# Side-chain replacements in a minibinder against a Pam3 gp18 domain protein

The target was the cyanophage baseplate Pam3 plug gp18 domain-containing protein from Vibrionaceae.

Target sequence: MKVKFSFNTYYSETRVSVTLDSVGYDIELIWLDVEELWIASVYQNGRAVTEGRVVVVDMDLFGNIPNVGKLTFEGEKPNRNNIGVDCFLFYYEVSNV

Starting minibinder sequence: MKVKFRVFNILPGKPRYDLVIIPEDPNEVLTEKDVKEIVKLAKKELKKFKIKISLPKDKSYLRIVFKSEEIPDELENLIKKLER

The two are predicted to dock like this:
């Protein structure tokens, strides 16, 4: 199963709550205007799963977490205006391969 | 207003921490009054540090950047006072 996320990036800080494989997560994006980059953080029950990660395409935000799917940005290089336009966050369920 | 706190070490291995202060309600932005109060308290509690303050135009968060090898007690004290 592939899940595509929608963020309201009108604001420089935006959050979505989602259930992935029956687990609830909060995903947070913060645009750092001085550095001109997004950082991403993921929380489960208020506890950080990962936090303060510079958004880079094709990097799995869940990379070292066993028994969880892949959470990654895909598309063009992220900028202030292209999240949800040509750079998207996807979740891929755990592979049976 | 009620706020959340994030403490990031965005550049691993670098002695830099970012305190990001975010409205708890995702539909709110910080008011000018809240920003002024937070900045005043941050300058007092973190006076040992050369802090830099970043506020985006939309006021969706307030960011306080400072150099430290580890998370200092002064940062934890600031957070406790802001939690009221």
């Amino acid at each position: 199963m592939k899940v595509k996320f929608s963020f309201n990036t009108y604001y420089s800080e935006t959050r979505v709550s989602v259930t992935l494989d029956s687990v609830g997560y909060d995903i947070e994006l913060i645009w750092l205007d001085v550095e001109e980059l997004w950082i991403a953080s993921v929380y489960q029950n208020g506890r950080a799963v990962t936090e303060g990660r510079v958004v880079v395409v094709d990097m799995d935000l869940f990379g070292n977490i066993p028994n969880v799917g892949k959470l990654t940005f895909e598309g063009e290089k992220p900028n202030r205006n292209n999240i949800g336009v040509d750079c998207f966050l996807f979740y891929y369920e755990v592979s049976n391969v | 207003m009620k706020v959340k706190f994030r403490v990031f070490n965005i550049l691993p291995g670098k002695p830099r921490y970012d305190l990001v202060i975010i409205p708890e309600d995702p539909n709110e932005v910080l008011t000018e009054k809240d920003v002024k109060e937070i900045v005043k308290l941050a300058k007092k509690e973190l006076k040992k540090f050369k802090i830099k303050i970043s506020l985006p135009k939309d006021k969706s968060y307030l960011r306080i950047v400072f150099k430290s090898e580890e998370i200092p007690d002064e940062l934890e004290n600031l957070i406790k006072k802001l939690e009221r």

All structures and binding effects here were computed, and none was tested experimentally.

## 1. Serine 60 to proline

Changing serine 60 to proline produced weaker predicted binding. In the starting binder, this loop serine hydrogen-bonded to the backbone of target Ser12 and Glu13. Proline lay against those residues and target Tyr11, but it has no hydrogen-bond donor, and binder Pro56 also lost touch with target Ser12. The new packing probably could not repay the lost bonds, and the starting design remained the running best.

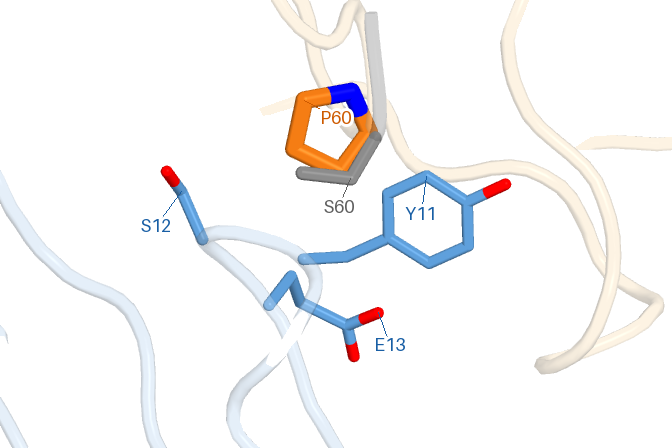
Serine 60 to proline beside target Tyr11, Ser12 and Glu13, with the old side chain gray, the new one orange and target residues blue. In every panel, a dashed line is a polar contact in that particular model; the text follows the consensus of the predictions, so the two can differ.

## 2. Glutamate 24 to aspartate

When glutamate 24 to aspartate was applied to the binder, predicted binding stayed about flat. Both versions of this loop residue hydrogen-bonded to target Arg15 through the backbone, which likely explains why a shorter side chain mattered so little. Glu24 was kept.

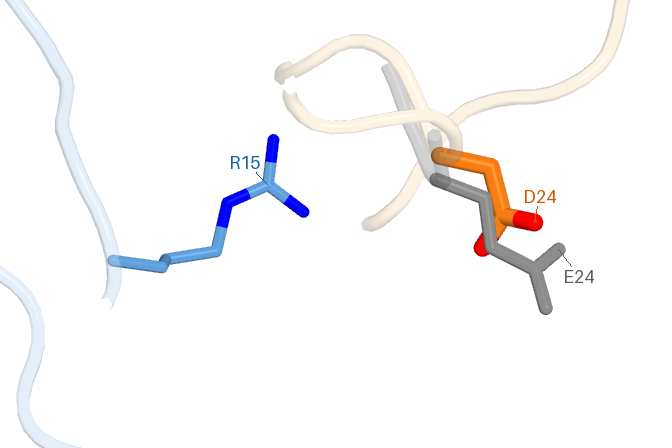
Glutamate 24 to aspartate, shown with target Arg15.

## 3. Isoleucine 22 to methionine

The likely effect of isoleucine 22 to methionine was that binding got neither stronger nor weaker. Ile22, on the binder's second strand, rested against target Glu13, and methionine touched target Arg15 as well. Binder Pro26 also met that arginine, while binder Ser60 lost its hydrogen bond to the target Glu13 backbone. The gains and the loss may have cancelled, and the replacement was not carried forward.

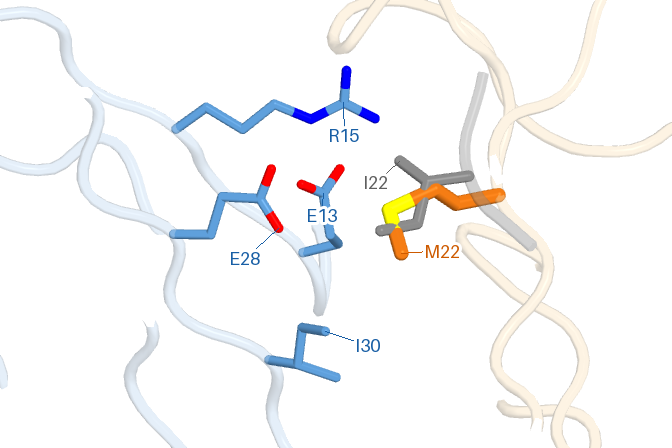
Isoleucine 22 to methionine among target Glu13, Arg15, Glu28 and Ile30.

## 4. Tyrosine 61 to tryptophan

With tyrosine 61 to tryptophan, the modeled affinity fell. The binder's loop tyrosine sat against target Ser12 and Ile30 and hydrogen-bonded to the backbone of target Trp31. Tryptophan preserved all this and extended to target Leu32 and Asp33.

Elsewhere, however, binder Ile10 left target Ile39, and binder Ser54 lost its hydrogen bond to target Asp33. Fitting the larger ring may have disturbed the surrounding interface, so Tyr61 stayed.

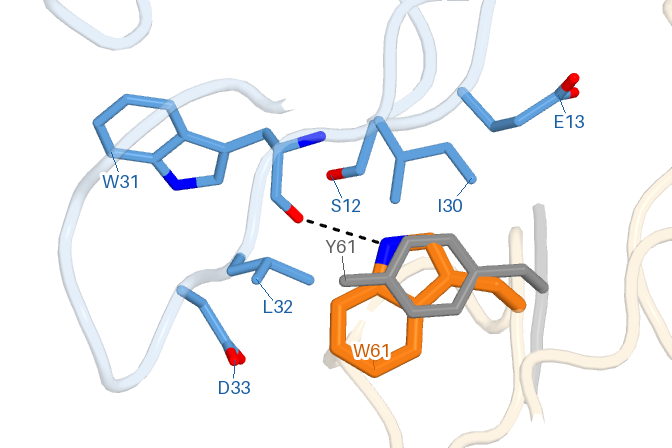
Tyrosine 61 to tryptophan near target Ser12, Ile30, Trp31, Leu32 and Asp33.

## 5. Serine 60 to asparagine

Relative to the running best, serine 60 to asparagine made a poorer predicted binder. Asparagine retained the hydrogen bonds to the backbone of target Ser12 and Glu13 and added packing against target Tyr11 and Glu13. Binder Arg63 gained a salt bridge to target Asp33, but binder Val29 came away from target Tyr11. Together with the proline mutant, this suggested that the position needed both a hydrogen-bond donor and a small side chain. Ser60 was retained.

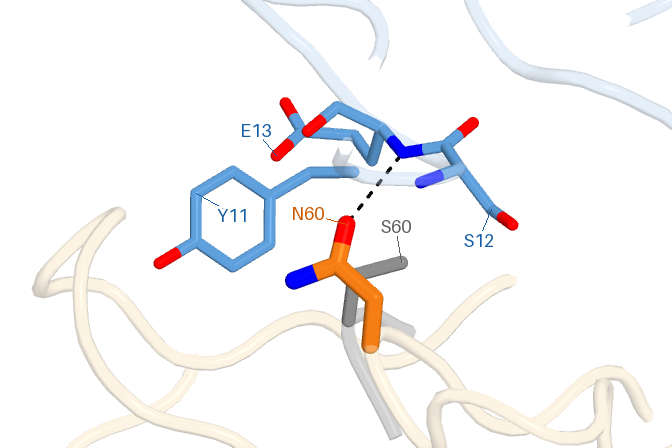
Serine 60 to asparagine alongside target Tyr11, Ser12 and Glu13.

## 6. Arginine 6 to glycine

In the prediction, arginine 6 to glycine seemed to strongly disfavor complex formation relative to the running best. From the binder's first strand, Arg6 formed a salt bridge with target Glu28 and both leaned on and hydrogen-bonded to target Tyr43. Glycine has no side chain to do any of this, and it tends to destabilize strands. The mutant could not be placed reliably on the target, so its contacts were unknown, and it was dropped.

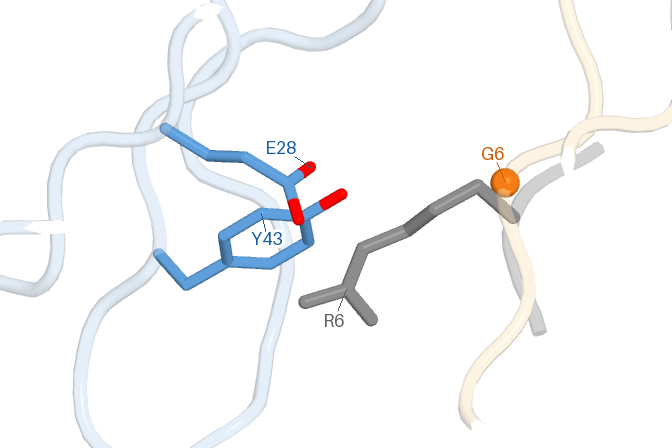
The site of arginine 6 to glycine, with target Glu28 and Tyr43.

## 7. Arginine 6 to leucine

What arginine 6 to leucine produced was weaker computed binding. Leucine gave up the interactions with target Glu28 and Tyr43 and touched target Glu51 instead, while binder Phe8 lost contact with target Ile30 and Glu51. Binder Lys4 picked up a salt bridge to target Glu28, which may have softened the loss. A nonpolar side chain appeared poorly suited to this polar site, and Arg6 stayed.

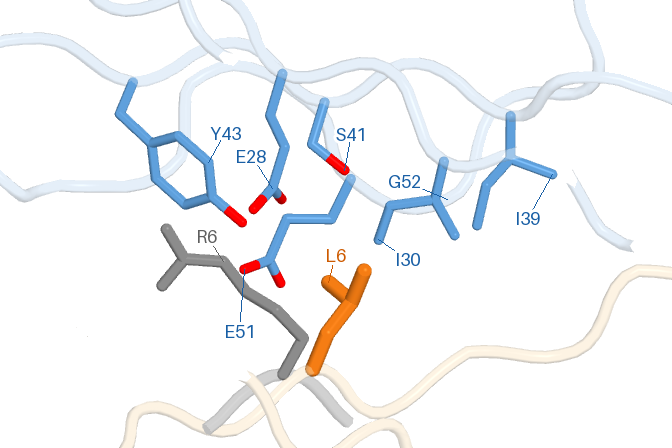
Arginine 6 to leucine over target Glu28, Ile30, Tyr43 and Glu51.

## 8. Arginine 6 to lysine

When the replacement was arginine 6 to lysine, expected binding went down. Lysine reproduced the salt bridge to target Glu28 and the hydrogen bond and packing with target Tyr43, so the local contacts did not explain the result. Arginine's flat guanidinium group may have bridged these partners with better geometry. The loss of the bond from binder Ser60 to the target Glu13 backbone could also have contributed. The running best was unchanged.

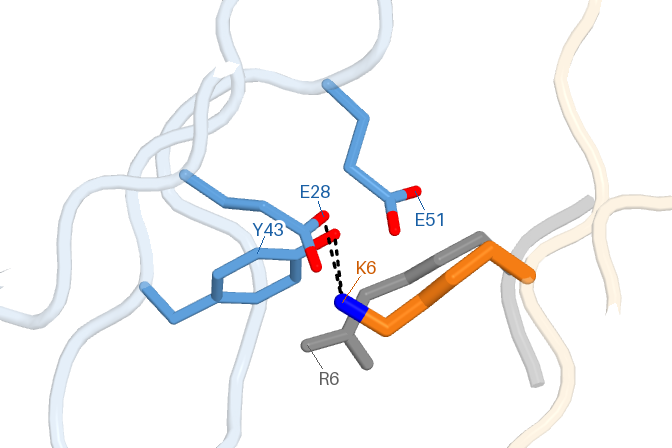
Arginine 6 to lysine next to target Glu28, Tyr43 and Glu51.

## 9. Isoleucine 22 to valine

The predicted effect of isoleucine 22 to valine was that binding got stronger. Valine kept the contact with target Glu13 and added target Arg15. Binder Pro26 settled against target Arg15 and binder Ser60 against target Glu13, although binder Ile10 left target Ile39 and binder Arg6 came near the like charge of target Arg15.

Methionine had also reached that arginine without benefit, so this contact alone was an unlikely cause. Valine keeps the beta branching that suits a strand, and its smaller size may have let the surfaces sit closer. This mutant became the running best.

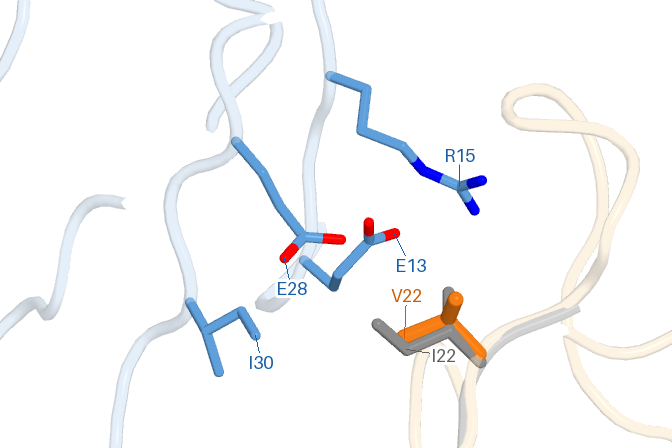
Isoleucine 22 to valine facing target Glu13, Arg15, Glu28 and Ile30.

## 10. Phenylalanine 8 to tyrosine

With phenylalanine 8 to tyrosine, the computed affinity fell sharply. Phe8, on the binder's first strand, covered target Ile30, Ile39, Glu51 and Gly52. Tyrosine made new hydrogen bonds to target Glu28 and Ser41 but lost Ile30. A hydroxyl must shed water to enter an interface, and that cost, along with the altered packing, may have outweighed the new bonds. Phe8 was kept.

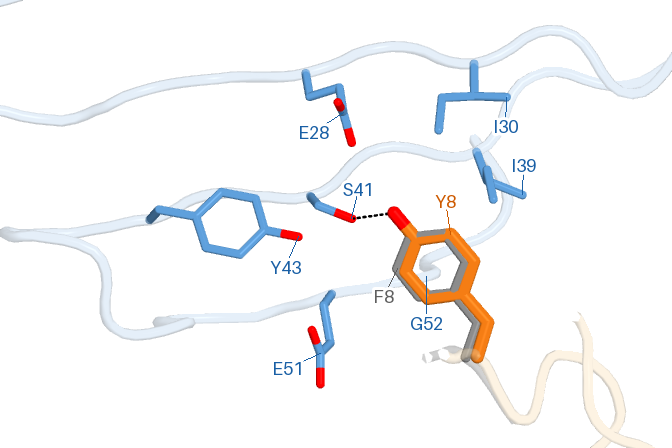
Phenylalanine 8 to tyrosine amid target Glu28, Ile30, Ile39, Ser41, Glu51 and Gly52.

## 11. Arginine 6 to glutamine

Relative to the running best, arginine 6 to glutamine made a far poorer binder in the model. Glutamine hydrogen-bonded to target Glu28 and Tyr43, but the salt bridge and the packing on the tyrosine were gone. So were the contacts of binder Pro26 with target Arg15 and the packing of binder Ser60 on target Glu13. Neutral hydrogen bonds apparently could not stand in for arginine's charge and shape, even with the repulsion from target Arg15 removed. Arg6 remained.

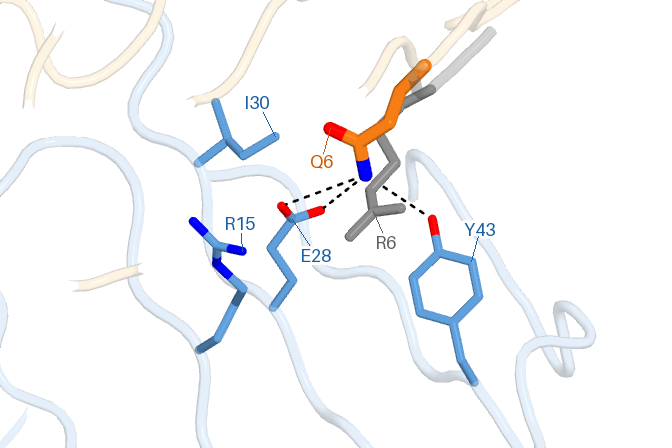
Arginine 6 to glutamine, drawn with target Arg15, Glu28, Ile30 and Tyr43.

## 12. Phenylalanine 8 to leucine

Compared with the running best, phenylalanine 8 to leucine seemed to leave predicted complex formation about unaffected. Leucine still met target Glu51 and Gly52 but no longer reached Ile30 or Ile39. Binder Ile10 regained its contact with target Ile39, perhaps compensating. Given the tyrosine result, nonpolar character appeared to matter more here than an aromatic ring. The running best kept Phe8.

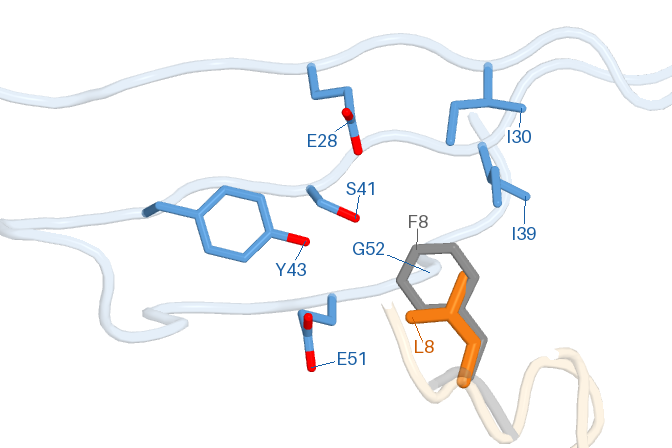
Phenylalanine 8 to leucine near target Ile30, Ile39, Glu51 and Gly52.

## 13. Serine 54 to histidine

Changing serine 54 to histidine produced tighter predicted binding. On the binder's third strand, serine had hydrogen-bonded to target Asp33, whereas histidine lay against target Val34, with no other contact changes. Covering a nonpolar side chain with the imidazole ring may have been worth more than a hydrogen bond that water could replace. His54 joined Val22 in the running best.

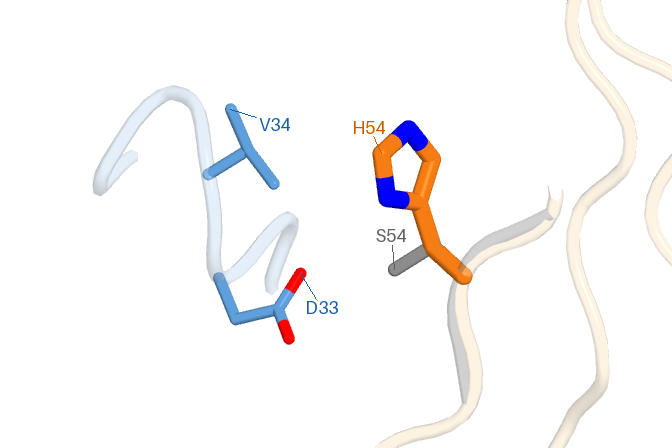
Serine 54 to histidine beside target Asp33 and Val34.

## 14. Aspartate 58 to asparagine

When aspartate 58 to asparagine was applied, modeled binding went down steeply. The binder's loop aspartate rested on target Tyr11 and hydrogen-bonded to both the backbone and side chain of target Ser12. Asparagine only grazed target Tyr10, Tyr11 and Ser12. Binder Val22 also lost target Arg15, binder Pro56 lost target Ser12, and binder Ser60 lost its bond to the target Glu13 backbone.

A carboxylate accepts hydrogen bonds at both oxygens, while an amide trades one oxygen for a donor. That difference probably loosened an anchor for the whole loop, and Asp58 was retained.

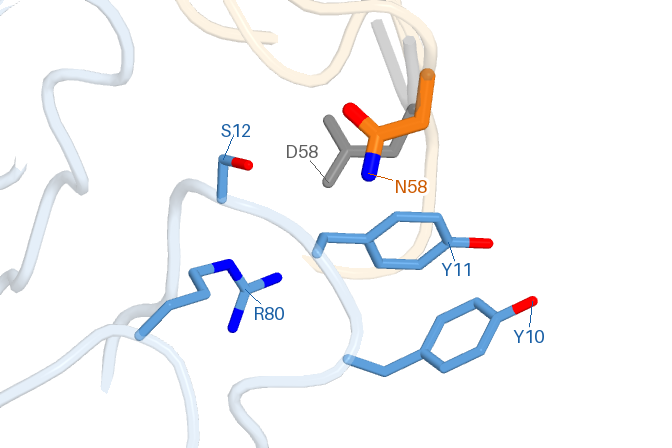
Aspartate 58 to asparagine with target Tyr10, Tyr11, Ser12 and Arg80.

## 15. Valine 22 to phenylalanine

The expected effect of valine 22 to phenylalanine was that binding got much weaker. The ring still touched target Glu13 and Arg15, but other contacts rearranged. Binder Pro56 moved from target Ser12 to Asp33, binder Ser60 stopped packing against target Glu13, and binder Asp58 gained a salt bridge to target Arg80. A bulky, rigid ring may have pushed the binder out of position in a way that flexible methionine had not. Val22 stayed.

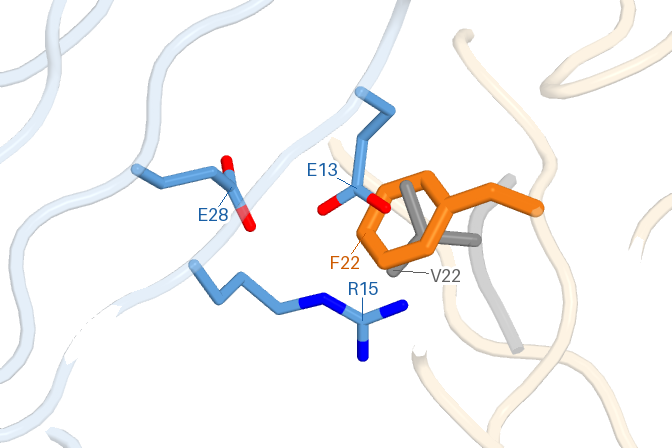
Valine 22 to phenylalanine opposite target Glu13, Arg15 and Glu28.

## 16. Valine 29 to histidine

With valine 29 to histidine, the predicted affinity fell. Either residue at this binder loop position contacted target Tyr11, but in the mutant binder Ser60 lost that tyrosine and binder Val22 lost target Arg15. The larger, more polar histidine may have upset the fit around the tyrosine ring, and it was not adopted.

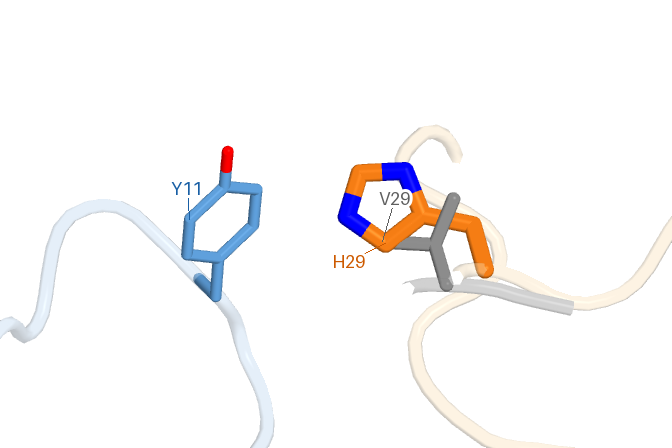
Valine 29 to histidine next to target Tyr11.

## The final design and what the target favored

The best design overall carried isoleucine 22 to valine and serine 54 to histidine. It was predicted to bind better than the starting design, and its interface was modeled with confidence.

Final sequence: MKVKFRVFNILPGKPRYDLVIVPEDPNEVLTEKDVKEIVKLAKKELKKFKIKIHLPKDKSYLRIVFKSEEIPDELENLIKKLER

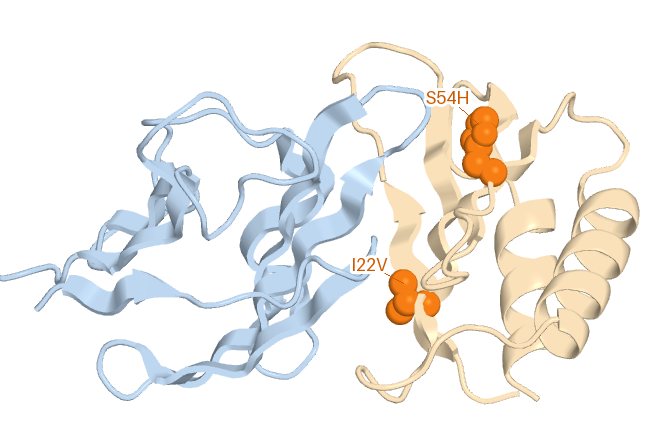
The whole final complex, with the target pale blue, the binder pale orange and the changed side chains, Val22 and His54, as orange spheres.

The predictions favored keeping the binder's polar anchors exactly as they were: Arg6 against target Glu28 and Tyr43, and Asp58 with a small, hydrogen-bonding Ser60 along target Tyr11 to Glu13. Even close substitutes, such as lysine at 6 or asparagine at 58, lowered predicted binding.

Around those anchors, the models preferred packing residues of suitable size. In the binder, that meant nonpolar phenylalanine or leucine at 8, compact valines at 22 and 29, histidine at 54 against target Val34, and tyrosine over tryptophan at 61. Binder Arg16 and Arg63 also formed salt bridges with target Glu35, though neither was varied.

The changes the predictions most disfavored were glycine or glutamine at 6, an added hydroxyl at 8, an aromatic ring at 22 and an amide in place of the carboxylate at 58. Extra local contacts were no guarantee of better predicted binding, particularly when existing contacts were lost along the way.